Researcher: The target is a SigE family RNA polymerase sigma factor from Micromonosporaceae: MTFEEYVHARGAALVRFARLLTGDDHRADDLVQEVLAKAYVRWRRISSADRPDVYVRRMLVNGNTSWWRRRSNRELSVAEVADRPSGADLGTNASERDFMWRLVTRLPPRQRAVLVLRYYEDLDDATIAEILDCSPVTVRTTALRALAILRDRYRAFEPIMGGNRD

The starting nanobody, numbered sequentially along its chain: QVQLQESGGGLVQAGGSLRLSCAASGSSLSNYGMGWYRQAPGKQRELLASIFVFGVTKYADSVKDRFTISRDNAKNTVYLQINSLKPEDTAVYYCNSKSLFSGPSEGGYWGQGTQVTVSS

Here is the predicted structure of the unmutated complex.
Amino acid sequence: MTFEEYVHARGAALVRFARLLTGDDHRADDLVQEVLAKAYVRWRRISSADRPDVYVRRMLVNGNTSWWRRRSNRELSVAEVADRPSGADLGTNASERDFMWRLVTRLPPRQRAVLVLRYYEDLDDATIAEILDCSPVTVRTTALRALAILRDRYRAFEPIMGGNRD
Amino acid sequence: QVQLQESGGGLVQAGGSLRLSCAASGSSLSNYGMGWYRQAPGKQRELLASIFVFGVTKYADSVKDRFTISRDNAKNTVYLQINSLKPEDTAVYYCNSKSLFSGPSEGGYWGQGTQVTVSS
């Protein structure tokens, strides 16, 4: 597969992944452009791998982590989560998706990457561990911590979005 | 890829109860949220109950006093207990994997369905 064929086939999916990973459409576009430029230079190596998509996703995750190291990630904006306008117009499912996205984008970068890879990309923990350069045990523990935070935040905001039954 | 199989439907008298099961193969349900739906003839598919991957449950207002969703990770199965059944509950009942990032009816894996028929 040529680089041009890869970008044509996978480009939209990479942008969507980057948007979930960064929480910001502008940063996602910049990240994808940087990663694709680097992937072009290395394309013979990447295309000879068993799973080029794993390699490119690793580049996206690493690039996003570098952005967070340059910026303080201690600034959690509760107001941005509570007041962030929804772009979705597709009823209850779209509103629930937007609410979940808001909760996920407030997680630390490593936790966010794990949840996006597991639940959006539907990857197993061994593959996620390969992408993140860690052990499958670390993936599971990171996911458990992230899910506990999401559960607590979901319950805190649930009266605003509707009722629930535990 | 996960594959889902519903069971536990059948013919029941009004006021009766059934326990529907959704067994999964190919992947662990502990990594997915799950939703139960129904579709009566000539009607659109209706979301009844959800259980998120982080354990929170939600119910449609029409059923929240009568239906209970639960999960048994050891059996890789999600259940829907349906009580005080009415003829209006007659439908095919489906389970669906619920993605953290998508609505219950958008994406994920669907079962084949199980028929519930409530006689008056």

The structures and binding effects, however plausible, are computed rather than measured.

What do F54D and T57W do? Binder Phe54 rests against target Met100, Leu147, Arg151 and Tyr154, while Thr57 hydrogen-bonds to the target's Arg165 backbone.

Modeller: Predicted affinity is about the same, so the starting design remains the incumbent. In a shifted pose, Asp54 forms a salt bridge with target Arg151, and Trp57 makes no lasting contact. The charge pair and new contacts elsewhere may offset the lost packing.

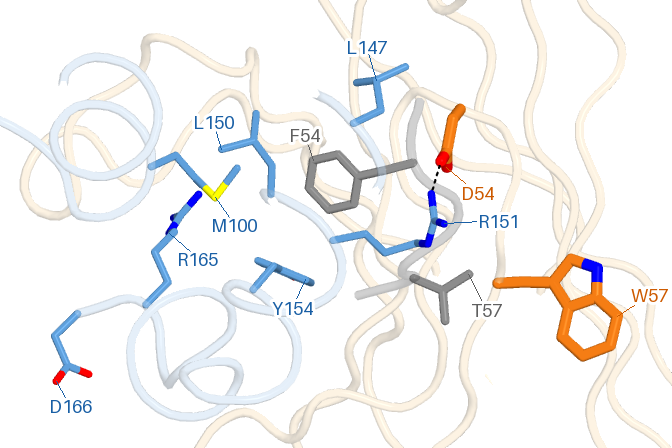
F54D and T57W with target Leu147, Arg151, Tyr154 and Arg165; old side chains are gray, new ones orange and target residues blue. The close-ups each come from a single predicted structure, whose polar contacts are dashed; the text follows the consensus of the predictions, so the two can differ.

Researcher: How about N31L, Y32F and F54Y? Besides altering that ring, they change CDR1, where Asn31 grazes target Arg118 and Tyr119, and Tyr32 grazes Asp122.

Modeller: This mutant is predicted to bind more weakly. It has no reliable pose, so contacts cannot explain the loss.

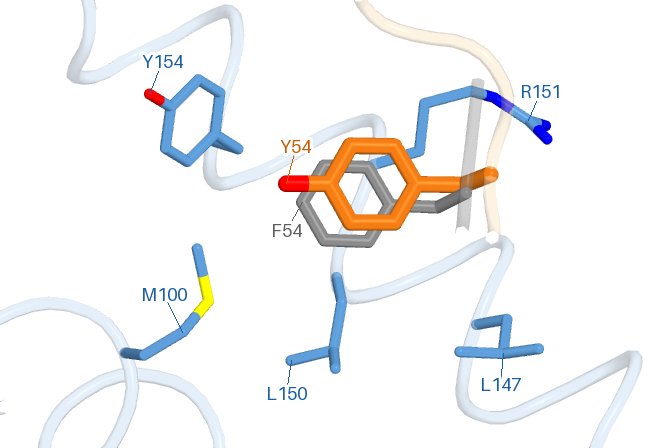
F54Y overlaid on the incumbent's pose, near target Met100, Leu147 and Tyr154.

Researcher: And Y32I, L100M and F101V? In CDR3, binder Leu100 touches target Met100, Tyr119 and Leu150, while Phe101 nestles among target Val104, Leu115, Val116, Tyr119 and Tyr120.

Modeller: Predicted affinity is lower, and the placement is uncertain. Valine may be too small for Phe101's hydrophobic site, though its effect isn't isolated.

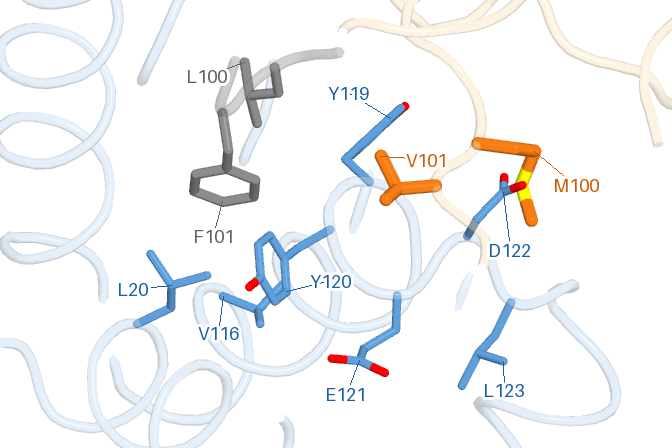
F101V and L100M superimposed on the incumbent's pose, with target Val116, Tyr119 and Tyr120.

Researcher: What if F54Y comes with K58E and Y109L? Binder Lys58 forms a salt bridge with target Glu96, and Tyr109 hydrogen-bonds to target Asp122.

Modeller: That makes a poorer predicted binder, with no dependable pose. Glu58 could repel target Glu96, and leucine cannot supply tyrosine's hydrogen bond, but any of the three might be responsible.

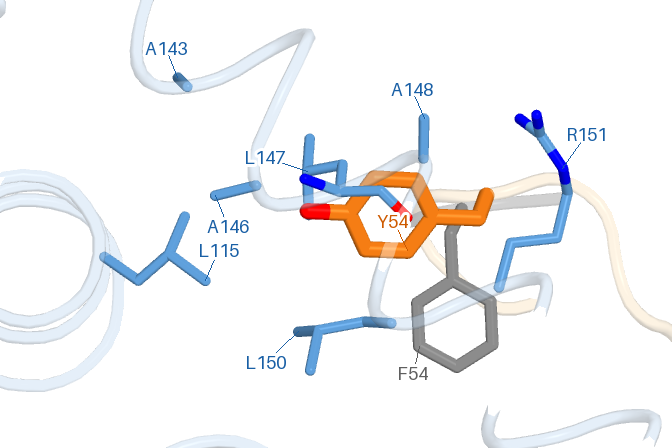
F54Y placed on the incumbent's pose, beside target Leu147, Leu150 and Arg151.

Researcher: What about Y32I with V56R? Val56, in CDR2, lies against target Tyr154 and Arg155.

Modeller: The pair is predicted to weaken binding. No clear pose emerges, so repulsion between Arg56 and the target's nearby arginines is only a guess, and losing Tyr32 may also matter.

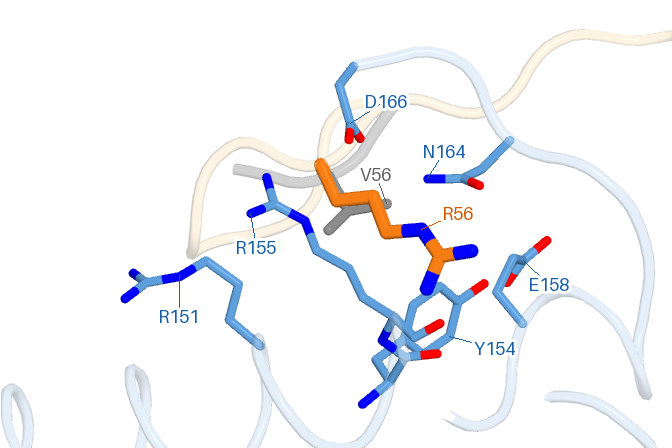
V56R overlaid on the incumbent's pose, near target Arg151, Tyr154 and Arg155.

Researcher: How do F52W, F54R and Y109F fare? Binder Phe52 contacts target Glu96, Met100 and Tyr154, sharing the latter two with Phe54.

Modeller: The modelled interaction gets weaker, and the pose is unresolved. Tryptophan might crowd the site, arginine might repel target Arg151, and Phe109 lacks a hydroxyl for target Asp122.

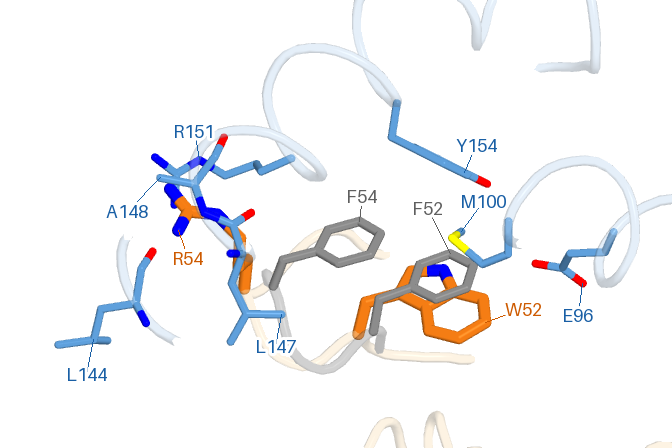
F54R and F52W set on the incumbent's pose, with target Glu96, Met100, Arg151 and Tyr154.

Researcher: And S50Y, K98E and L100M? Binder Ser50 has no stable contact, Lys98 pairs with target Glu96, and Leu100 sits against target Met100, Tyr119 and Leu150.

Modeller: This mutant is predicted to bind more tightly and becomes the incumbent. Binder Met100 and Asn31 both lean on target Tyr119, while Tyr50 and Glu98 find no steady partner. With a salt bridge gone, these contacts don't readily explain the gain.

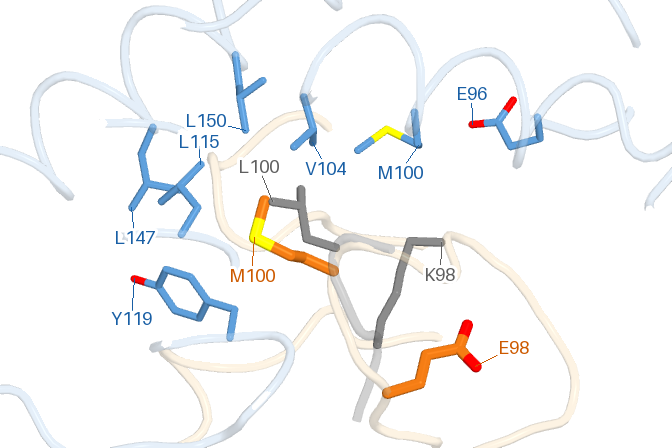
L100M and K98E with target Glu96, Met100, Tyr119 and Leu150.

Researcher: From there, what do F54L, F101Y and P104R do? Both phenylalanines still occupy their sites, with Phe54 also reaching target Leu150, and Pro104 touches target Glu96.

Modeller: Predicted affinity is much lower, without a trustworthy pose. Tyr101 may bring a hydroxyl into nonpolar surroundings, though the other mutations could contribute.

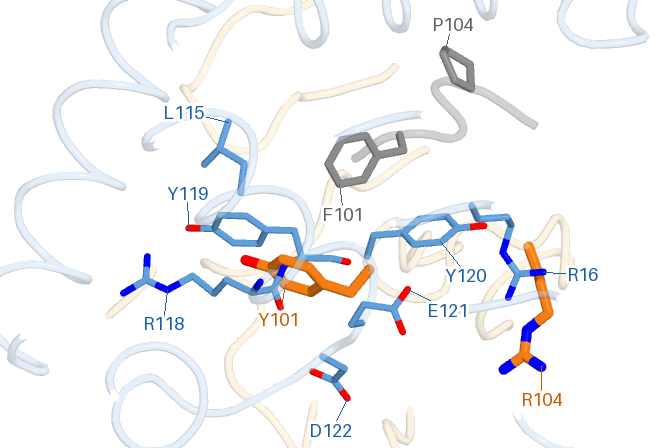
F101Y and P104R overlaid on the incumbent's pose, near target Leu115, Tyr119 and Tyr120.

Researcher: What about S99R and S105G in CDR3? Ser99 only brushes target Tyr119 and Tyr120, and Ser105 now has no persistent contact.

Modeller: The modelled interaction gets stronger, and both are carried forward. Arg99 lies against target Tyr120, although Phe101 loses its contact with target Tyr119. Arginine's longer reach plausibly helps, but glycine may also let the loop settle differently.

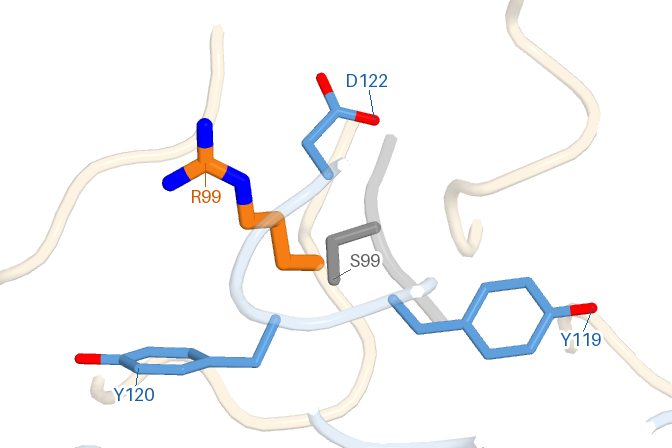
S99R beside target Tyr119, Tyr120 and Asp122.

Researcher: And F52M with G103A? Binder Phe52 touches target Met100 and Tyr154, and Gly103 skims target Arg97.

Modeller: Predicted binding is essentially unchanged, so the incumbent stays. Met52 keeps only Tyr154, Ala103 still skims Arg97, and Phe101 loses a contact with target Leu20. Position 52 apparently doesn't need a ring.

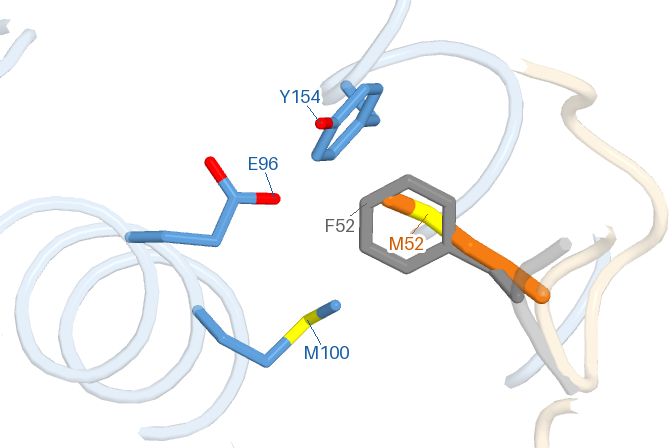
F52M with target Glu96, Met100 and Tyr154.

Researcher: What happens with F52V, G103L and P104K? The first two revisit those positions, and binder Pro104 also just brushes target Arg97.

Modeller: This is a far better predicted binder and the new incumbent. Val52 retains target Met100 and Tyr154, Leu103 reaches target Arg16, Leu20 and Pro85, and Lys104 has no steady partner. The pose shifts, bringing framework Tyr37, Glu46 and Leu47 against target Thr92, Gly162 and Asn93, respectively, while framework contacts with target Arg165 disappear. Leucine probably covers a patch that glycine and alanine cannot reach, but the gain belongs to the three mutations together.

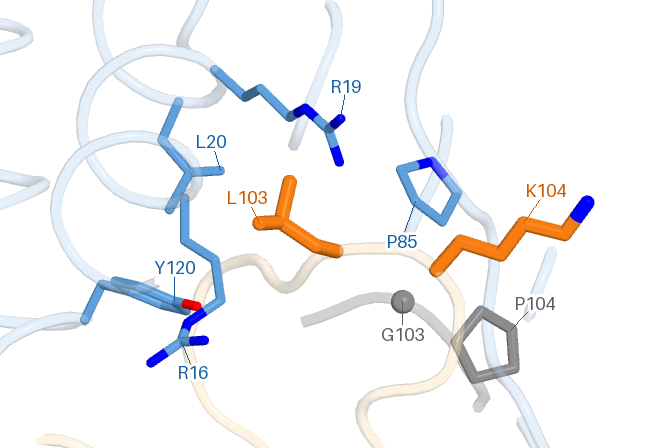
G103L and P104K near target Arg16, Leu20 and Pro85, with the previous binder laid onto the new pose.

Researcher: How about F54L, M100W and F101Y? Phe54 now adds a backbone hydrogen bond to target Arg151. Binder Met100 contacts target Arg97, Met100, Tyr119 and Leu150, and Phe101 sits among target Leu20, Trp101, Val104, Leu115, Val116 and Tyr120.

Modeller: The mutant is predicted to bind far more weakly and cannot be placed reliably. Larger side chains may overfill the CDR3 site. Both mutants combining F54L and F101Y suffer large losses, which casts suspicion on that pair without separating them.

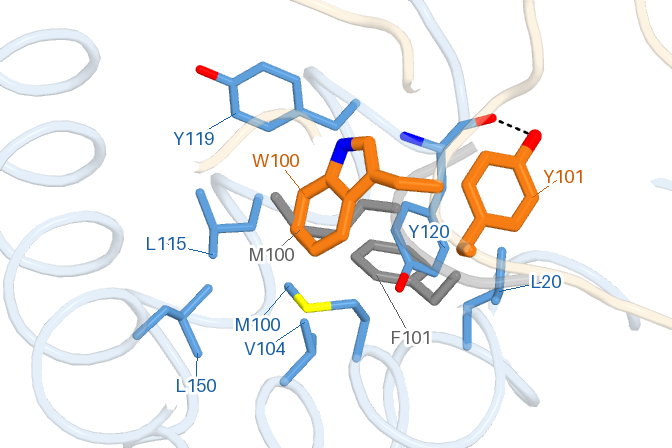
F101Y and M100W among target Leu20, Met100, Val104 and Tyr119.

Researcher: What do V56I, Y59R and S102L do? Binder Val56 touches target Tyr154 and Arg155, Tyr59 grazes target Met161, and Ser102 grazes target Pro85, Arg97 and Tyr120.

Modeller: Predicted affinity holds roughly level, and none is kept. Ile56 adds target Arg151, Leu102 settles against Arg97, and Arg59 still grazes Met161. Losses elsewhere, including Phe54's contact with target Leu147, may cancel the extra packing.

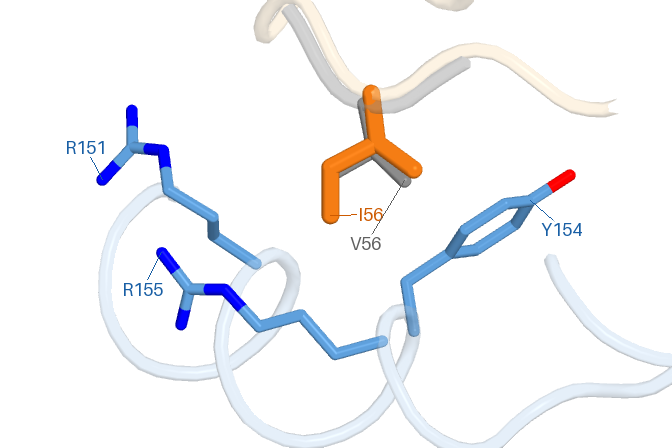
V56I beside target Arg151, Tyr154 and Arg155.

Researcher: And E98L, R99V and F101V? Alongside Phe101's hydrophobic contacts, binder Glu98 and Arg99 now form salt bridges with target Arg97 and Asp122, respectively. Arg99 also hydrogen-bonds to the target backbone at Tyr119 and Tyr120.

Modeller: Together they are predicted to weaken binding greatly. There is no convincing pose, but removing two charge pairs while shrinking a hydrophobic anchor is a likely cause.

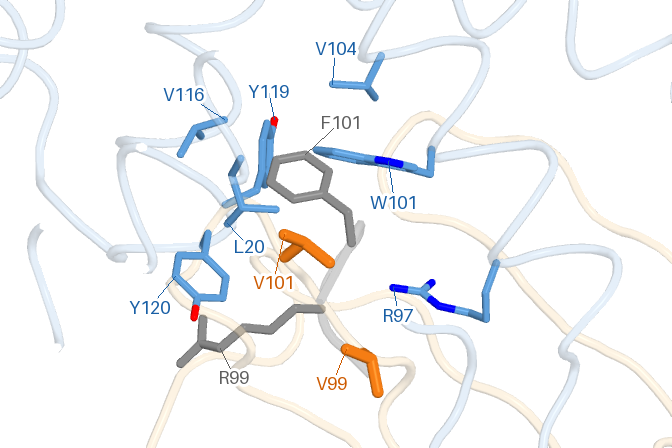
F101V and R99V superimposed on the incumbent's pose, with target Arg97, Trp101, Val104 and Tyr120.

Researcher: What if E98L comes with N31P and Y50W? Binder Asn31 rests on target Tyr119. Tyr50 now touches target Glu96, Tyr154, Pro159 and Met161, and hydrogen-bonds to Tyr154.

Modeller: The result is a poorer predicted binder. In a shifted pose, Trp50 keeps only Glu96, hydrogen-bonding to it, Leu98 touches target Arg97 without a salt bridge, and Pro31 merely brushes target Tyr119 and Asp122. Reduced packing and the missing charge pair probably both count.

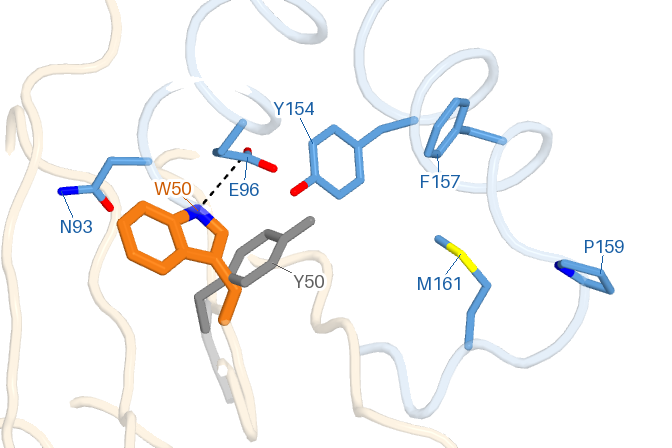
Y50W with target Glu96, Tyr154, Pro159 and Met161.

Researcher: Which design is best overall?

Modeller: The incumbent carrying S50Y, F52V, K98E, S99R, L100M, G103L, P104K and S105G. It is predicted to bind far more tightly than the start, with a confidently modelled interface.

Its sequence: QVQLQESGGGLVQAGGSLRLSCAASGSSLSNYGMGWYRQAPGKQRELLAYIVVFGVTKYADSVKDRFTISRDNAKNTVYLQINSLKPEDTAVYYCNSERMFSLKGEGGYWGQGTQVTVSS

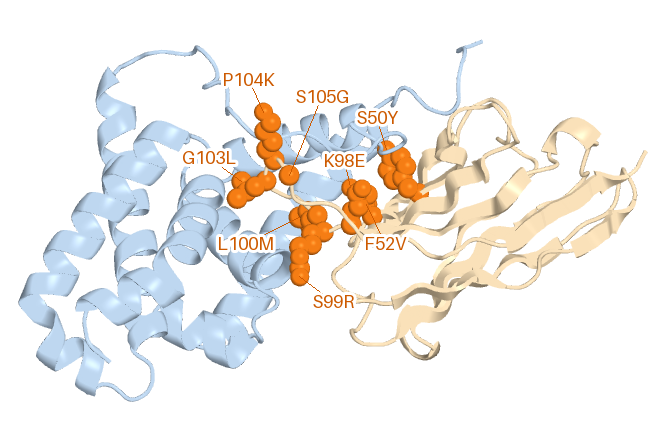
The whole final complex, with the target pale blue, the binder pale orange and side chains that differ from the start as orange spheres.

Researcher: So what does this target want from a binder?

Modeller: The predictions favor a hydrophobic CDR3 against the target's helices: Met100 by target Tyr119 and Leu150, Phe101 by Val104, Leu115 and Val116, and Leu103 reaching Leu20. Complementary charges flank it, with binder Glu98, Arg99 and Glu106 pairing with target Arg97, Asp122 and Arg16.

Around target Tyr154, they favor aromatic Tyr50 and Phe54, modest hydrophobic side chains at 52 and 56, and Lys58 hydrogen-bonding to the target backbone. Aspartate at 54 is tolerated in one mutant, where it pairs with target Arg151.

They argue against removing the CDR3 salt bridges, placing arginine at 54 or 56, or exchanging Phe101 for valine or tyrosine. Every mutant combines mutations, so these preferences for single positions remain inferences.